Biochemist: The target is a YueH-like family protein from Staphylococcaceae.

Its sequence: MALLINKRFIDEGKTIDVYLFEALNNQIIIAIPDWFWSYQMAMTLDEETCFEAILMQLFVFKEEEEAESIASQLTDWIETYKKEKD

The starting nanobody, numbered sequentially like the target: AVQLQASGGGFVQPGGSLRLSCAASGFTPLIAIMGWFRQAPGKEREFVSAILFALDSTYYADSVKGRFTISRDNSKNTVYLQMNSLRAEDTATYYCAALSRIPGSSYSLYGYWGQGTQVTVSS

The predicted pose of the binder on its target:
Amino acid sequence: MALLINKRFIDEGKTIDVYLFEALNNQIIIAIPDWFWSYQMAMTLDEETCFEAILMQLFVFKEEEEAESIASQLTDWIETYKKEKD
Amino acid sequence: AVQLQASGGGFVQPGGSLRLSCAASGFTPLIAIMGWFRQAPGKEREFVSAILFALDSTYYADSVKGRFTISRDNSKNTVYLQMNSLRAEDTATYYCAALSRIPGSSYSLYGYWGQGTQVTVSS
Repeated sequence: MALLINKRFIDEGKTIDVYLFEALNNQIIIAIPDWFWSYQMAMTLDEETCFEAILMQLFVFKEEEEAESIASQLTDWIETYKKEKD
Repeated sequence: AVQLQASGGGFVQPGGSLRLSCAASGFTPLIAIMGWFRQAPGKEREFVSAILFALDSTYYADSVKGRFTISRDNSKNTVYLQMNSLRAEDTATYYCAALSRIPGSSYSLYGYWGQGTQVTVSS
């Protein structure tokens, strides 16, 4: 079952839409269409590993400080979703 | 204090291979990420490769994909960079770096840099 959640943040003065949804096999997908970017990870990752994995993905195209801030925000939204699903 | 010991640099002909190692020692109970950066004279330091310990997932700059392989010893805080098909543009000082988790609830990682090891690729 796929559940679509939309969140937003401001990046360089622009509103960036973020979509979170479940995929098969207990996976979660993060999609940011404005960046032509998506990333899939296991829902079972602990909070620290989730942050680290997202950080490494963003590091490819974002400055380090910016990537850390965005990874923190994305991880917070994912952890909140996990709690609401329970 | 955390120490990163990089080794394995040297002089090699184009098309050759080298293997770099980096060992972390000292108090490092929660290393999350280890990897390599490089810097050639007159250029900015650039990312080469990293491995995320929790997932054993690997990451490479486009310029080295298919030629370099990062790996680690699961029982140690040691990573290796196997560099194959070396080119003149790979000439640089290679720096090992590590990010460790900080105890507590934040998403903070504490960074460490090792001393560089020189890689020179020339005819």

Structural biologist: Every structure and outcome here is a model's prediction, plausible but untested by experiment.

Biochemist: What does L52->F + A54->Q do in the binder's CDR2?

Structural biologist: It ranks far lower than the starting design, our reference. Binder L52 originally rests against target E52 and A53, and binder A54 against target T49. The mutant has no reliable pose. Larger side chains may crowd this helix, but neither mutation can be blamed individually.

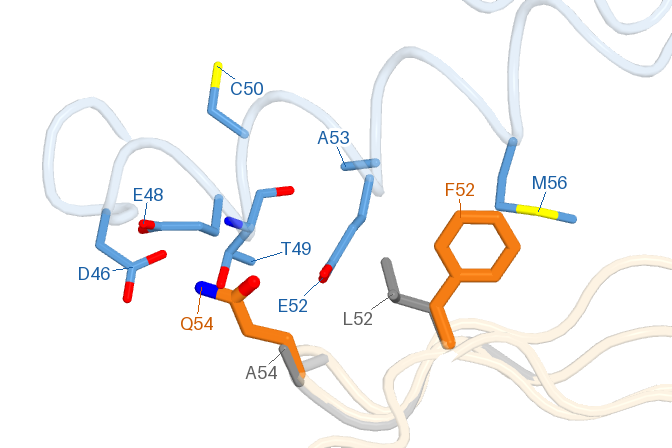
L52->F + A54->Q is overlaid on the reference pose near target T49, E52 and A53, with old side chains gray, new ones orange and target residues blue. The close-ups each come from a single predicted structure, whose polar contacts are dashed; only those that persist from model to model count as bonds in the text.

Biochemist: And Y107->T + S108->A, in CDR3?

Structural biologist: By the model, binding is less likely. Binder Y107 hydrogen-bonds to target E47 and lies against target F51, S72, T75 and D76, while binder S108 has no steady partner. The mutant's placement is uncertain. Threonine probably cannot span that patch, though the two effects are not separated.

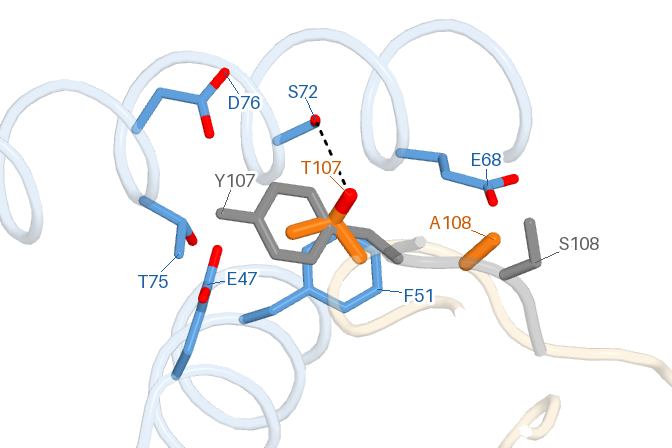
Y107->T + S108->A is shown with target E47, F51, S72, T75 and D76.

Biochemist: What about I33->L in CDR1?

Structural biologist: That mutant ranks far lower. Binder I33 makes a hydrophobic contact with target M56, and with leucine the model cannot settle on a complex. The two side chains are similarly large and greasy, so isoleucine's branching near the backbone may matter.

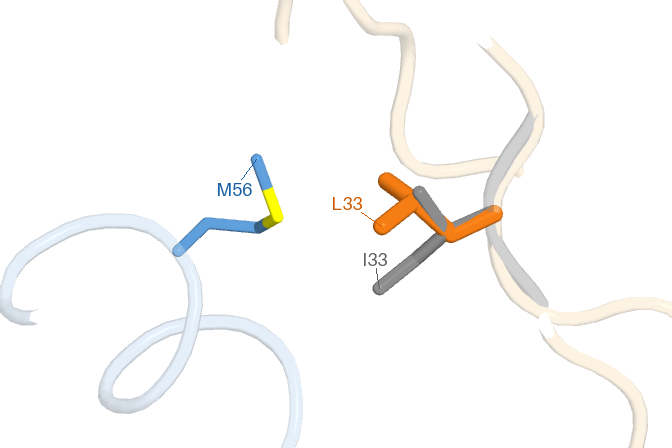
I33->L is overlaid on the reference pose beside target M56.

Biochemist: How does L55->S in CDR2 fare?

Structural biologist: It is far less likely to bind, by the model. Binder L55 leans on target T49, and the mutant has no dependable pose. Small, polar serine presumably cannot supply leucine's nonpolar surface.

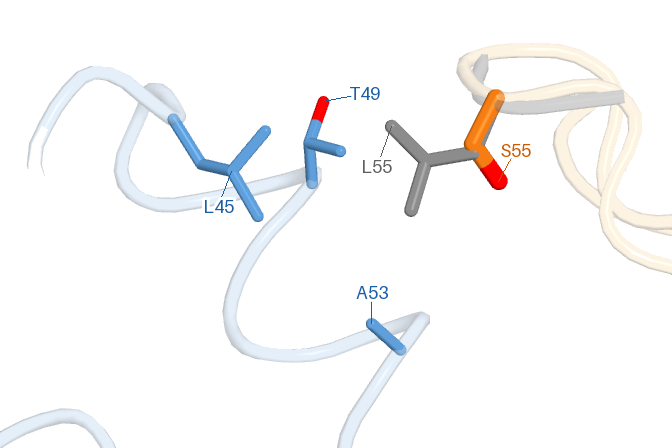
L55->S is overlaid on the reference pose near target L45, T49 and A53.

Biochemist: What happens with L52->H?

Structural biologist: It ranks lower. The model cannot place it confidently, but a flat, polar ring may be a poor substitute for leucine against target A53 and the carbon stem of target E52.

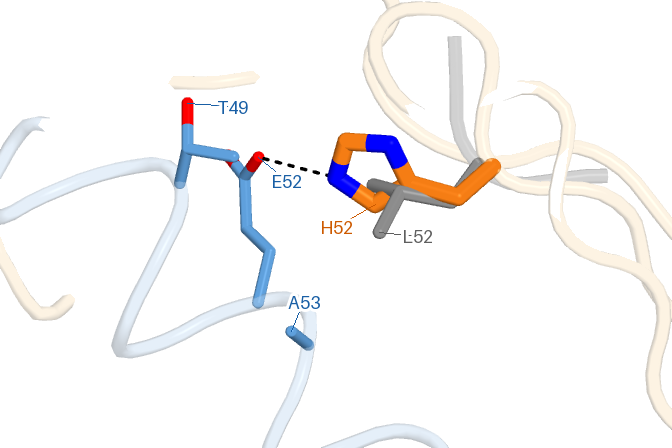
L52->H is shown with target T49, E52 and A53.

Biochemist: And I33->Y?

Structural biologist: The ranking falls a long way, and no clear pose emerges. Tyrosine may be too bulky beside target M56. Together with the leucine result, this suggests a site that is selective for shape.

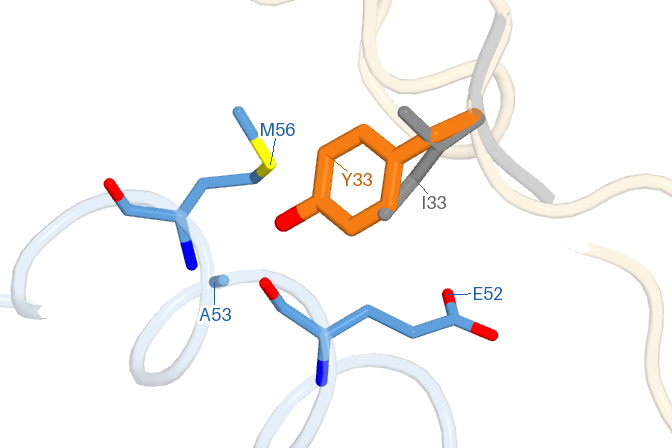
I33->Y is overlaid on the reference pose near target E52, A53 and M56.

Biochemist: What does Y107->W do?

Structural biologist: It makes binding less likely, by the model. Tryptophan stays aromatic, but it is larger and lacks tyrosine's hydroxyl, a natural partner for target E47. With the pose unresolved, either difference could be responsible.

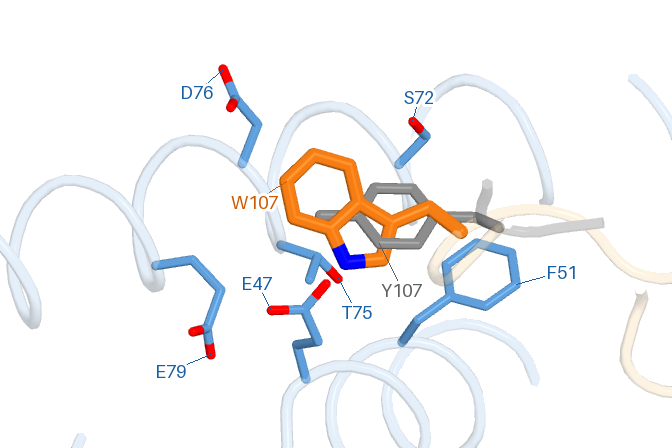
Y107->W is shown with target E47, F51, T75 and E79.

Biochemist: What about A54->S + G111->R, in CDR2 and CDR3?

Structural biologist: This mutant ranks far higher and becomes the reference. Binder G111 has no steady contact, whereas arginine forms salt bridges with target E64 and E68. Binder S54 only grazes target T49 and E52.

Elsewhere, binder R45 pairs with target E64, binder F47 meets target M56, and binder L99 meets target F59, while binder Y107 loses target D76. Engaging the acidic patch is the likelier source of the gain, but the mutations come together, so that is an inference.

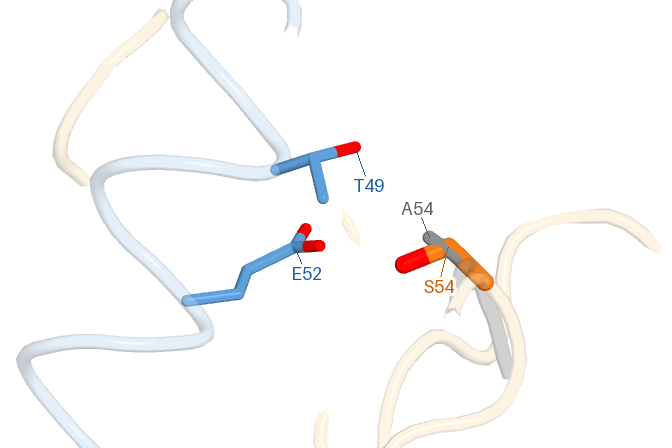
A54->S is shown with target T49 and E52.

Biochemist: With those two carried forward, what does L55->N do?

Structural biologist: It ranks far lower and has no trustworthy pose. Asparagine is close to leucine in size but polar, which suggests that filling space beside target T49 is not enough.

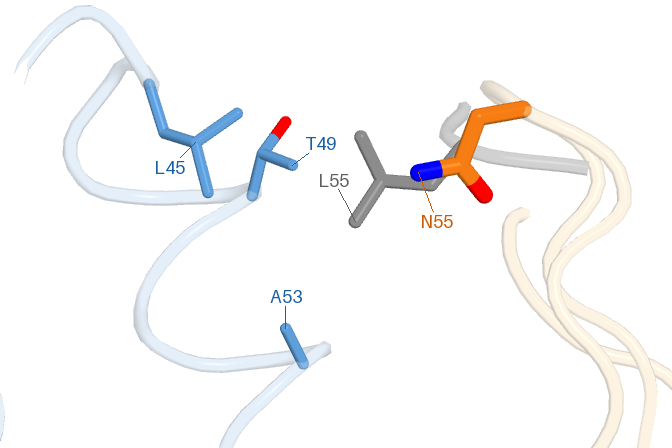
L55->N is overlaid on the reference pose near target L45, T49 and A53.

Biochemist: And L55->S in this background?

Structural biologist: Again the model finds binding far less likely. Binder S55 makes no steady contact, and binder A32, F47 and L52 lose target E52, M56 and A53, respectively. New contacts, including a salt bridge from binder R101 to target E48, do not compensate. The leucine may help seat this side of the binder.

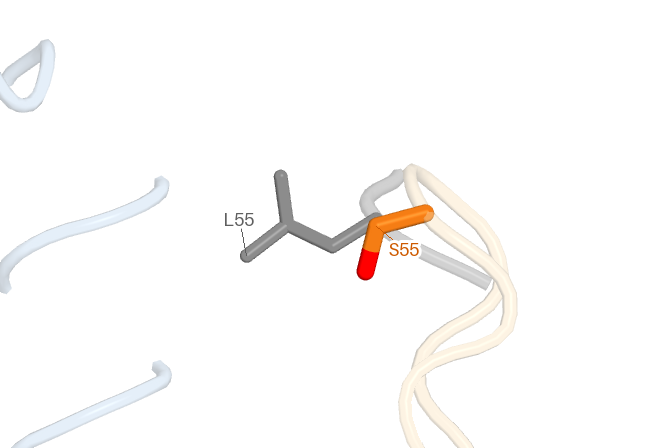
L55->S is shown with the reference binder overlaid on the new pose and no target residue close enough to draw.

Biochemist: How does L52->I compare?

Structural biologist: It ranks lower. Isoleucine keeps target E52 and A53 and adds target M56. Binder F47 loses that methionine, but other contacts appear, such as binder W113 with target E64. The contacts do not explain the drop.

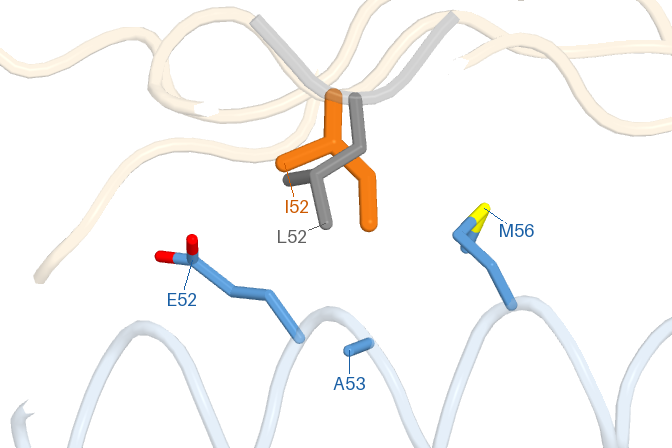
L52->I is shown with target E52, A53 and M56.

Biochemist: What happens with R111->Y?

Structural biologist: Binding becomes more likely, by the model, and this is the new reference. The salt bridges from this position to target E64 and E68 disappear, but tyrosine lies against target F59 and E68 and hydrogen-bonds to the latter. Binder Y107 also regains target D76. A ring with a polar tip seems to suit this partly aromatic, partly acidic surface.

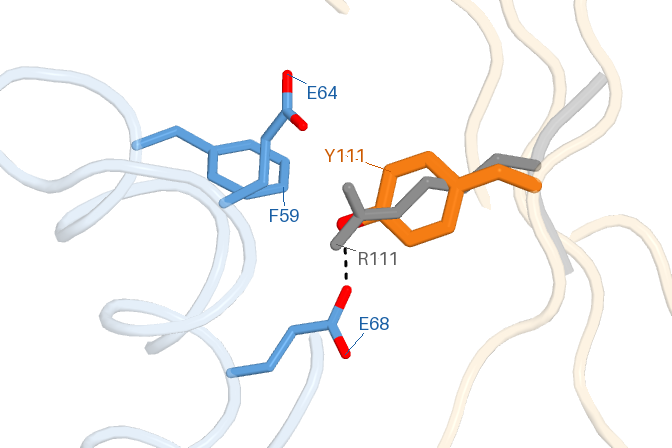
R111->Y is shown with target F59, E64 and E68.

Biochemist: And L52->V?

Structural biologist: The mutant ranks lower. Valine touches target M56 but gives up target E52 and A53. Binder A32 and A50 also lose contacts, while binder Y59 and S106 gain some. Since isoleucine keeps leucine's partners and still ranks lower, leucine's shape may matter as well as its reach.

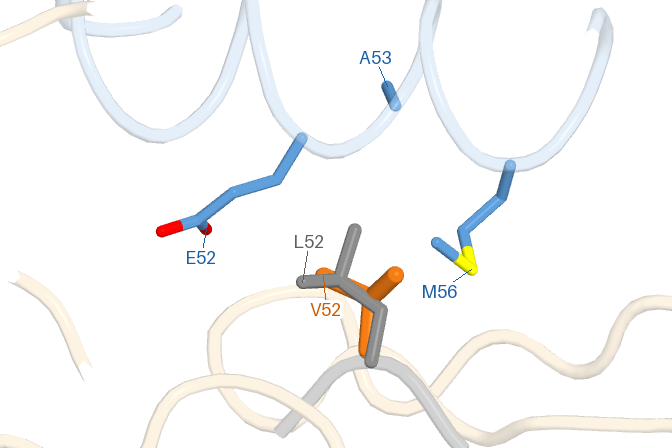
L52->V is shown with target E52, A53 and M56.

Biochemist: What about L55->V + Y107->L?

Structural biologist: By the model, that pair is far less likely to bind. Binder V55 only brushes target T49. Binder L107 still meets target E47, F51 and T75, but loses the hydrogen bond and target S72 and D76. Both smaller side chains cover less of the target, and either could drive the fall.

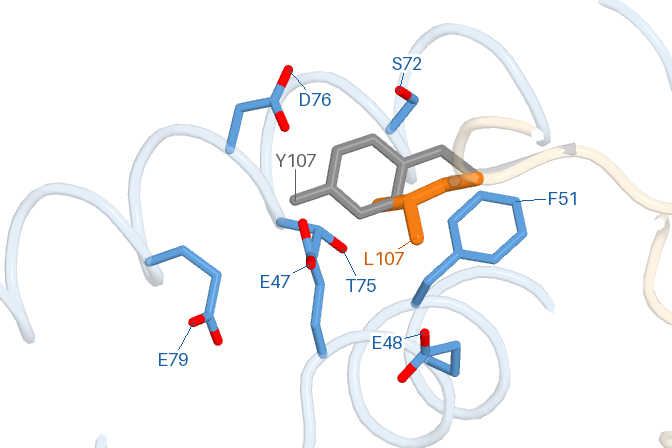
Y107->L is shown with target E47, F51, S72, T75 and D76.

Biochemist: What does R101->Y do in CDR3?

Structural biologist: It ranks far lower. Binder R101 runs along target E48 and forms a salt bridge with target E52, and the mutant cannot be placed reliably. This acidic stretch probably favors a positive charge, which tyrosine lacks.

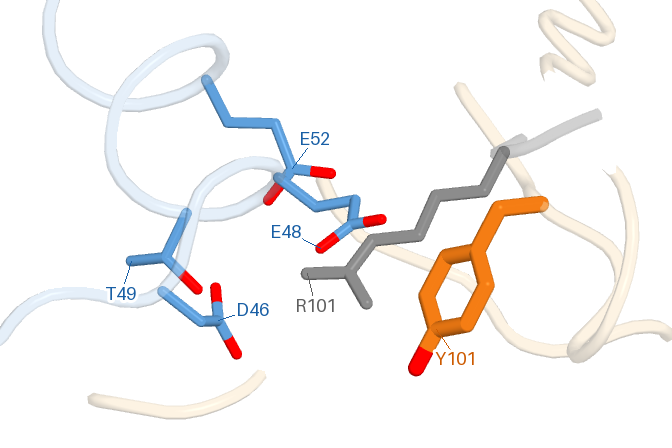
R101->Y is overlaid on the reference pose near target D46, E48, T49 and E52.

Biochemist: How does Y111->K fare?

Structural biologist: It ranks about level with the reference, so tyrosine stays. Lysine trades the ring contacts and hydrogen bond for salt bridges with target E64 and E68, apparently a fair exchange. Arginine makes those same bridges, so the contacts do not say why lysine matches tyrosine and arginine does not.

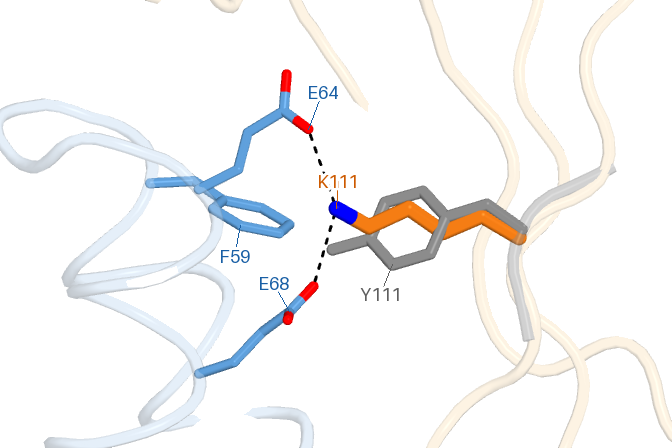
Y111->K is shown with target F59, E64 and E68.

Biochemist: And Y59->V in CDR2?

Structural biologist: It ranks higher and becomes the reference. Valine keeps tyrosine's contact with target M56 and adds target Q57. Binder L52, L55 and L109 gain target M56, L45 and E52, respectively, although binder F47 loses target M56. The smaller side chain may let the loops settle more snugly.

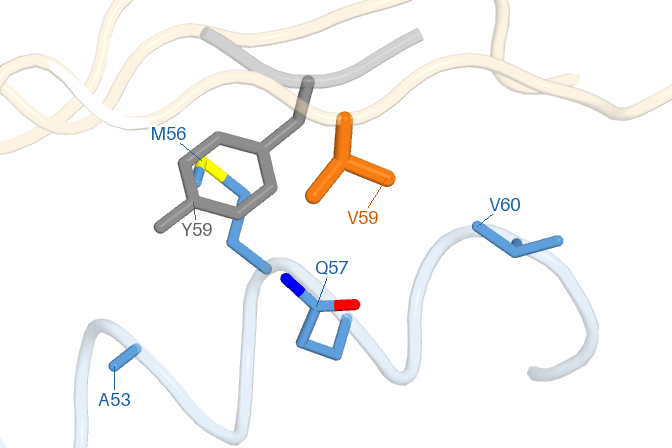
Y59->V is shown with target A53, M56, Q57 and V60.

Biochemist: What does S108->A do by itself?

Structural biologist: Binding is about as likely as before, by the model, and the reference keeps serine. Either side chain only skims target F51. This points to Y107->T as the costly half of the earlier pair, though the background differs.

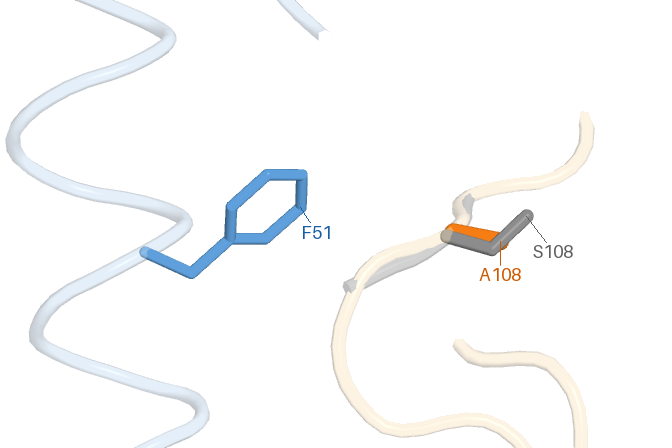
S108->A is shown with target F51.

Biochemist: What about T58->P + Y111->R, in CDR2 and CDR3?

Structural biologist: That mutant ranks lower. Binder position 58 hardly reaches target M56 either way. Arginine forms salt bridges with target E64 and E65, replacing tyrosine's contacts with target F59, E64 and E68. Binder V59 loses target Q57, and binder L109 loses target E52. The drop fits the earlier preference for tyrosine over arginine, but proline's constrained backbone may contribute.

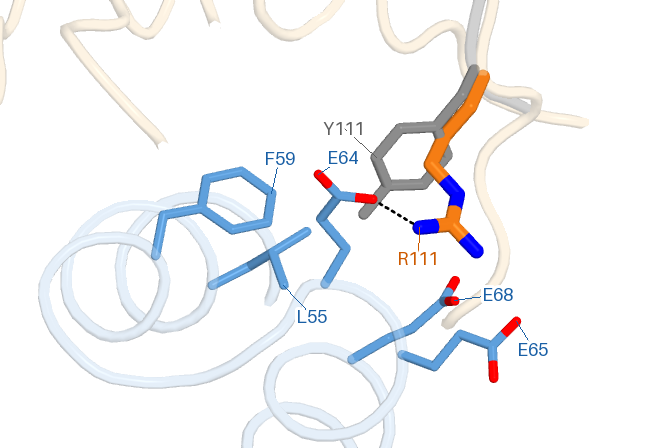
Y111->R is shown with target F59, E64, E65 and E68.

Biochemist: Which design is best overall?

Structural biologist: The one carrying A54->S + Y59->V + G111->Y. It ranks far higher than the start, and its interface is predicted with confidence.

Its sequence: AVQLQASGGGFVQPGGSLRLSCAASGFTPLIAIMGWFRQAPGKEREFVSAILFSLDSTVYADSVKGRFTISRDNSKNTVYLQMNSLRAEDTATYYCAALSRIPGSSYSLYYYWGQGTQVTVSS

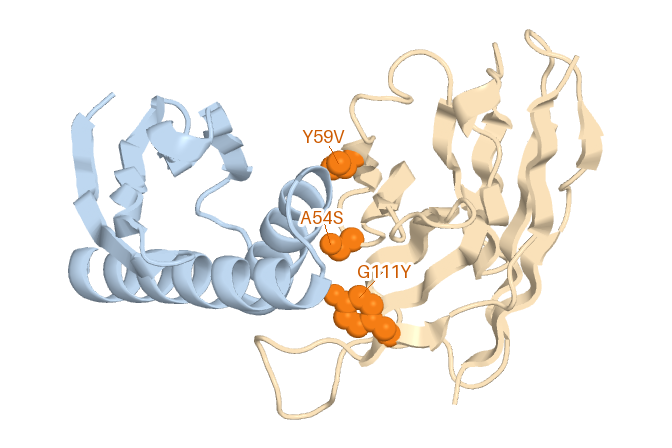
The final complex is shown with the target pale blue, the binder pale orange and the side chains from A54->S + Y59->V + G111->Y as orange spheres.

Biochemist: So what does this target want from a binder?

Structural biologist: The predictions favor closely fitting aliphatic side chains along the target helix that carries T49, A53 and M56. On the binder, that means isoleucine at 33, leucine at 52 and 55, and valine rather than tyrosine at 59. Binder F47 and L99 extend this hydrophobic surface over target F59, though neither is varied.

Around that core, they favor partners for the target's glutamates: binder R101 for target E52, binder Y107 for target E47 and the patch around target F51, and tyrosine or lysine at binder 111 for target E64 and E68. Binder 108 accepts serine or alanine.

They disfavor polar replacements at binder 55, rings at 33 or 52, swapping the charge at 101 for tyrosine, and replacing the tyrosine at 107. Even conservative binder mutations such as I33->L and L52->I rank lower, so shape appears to matter along with hydrophobicity.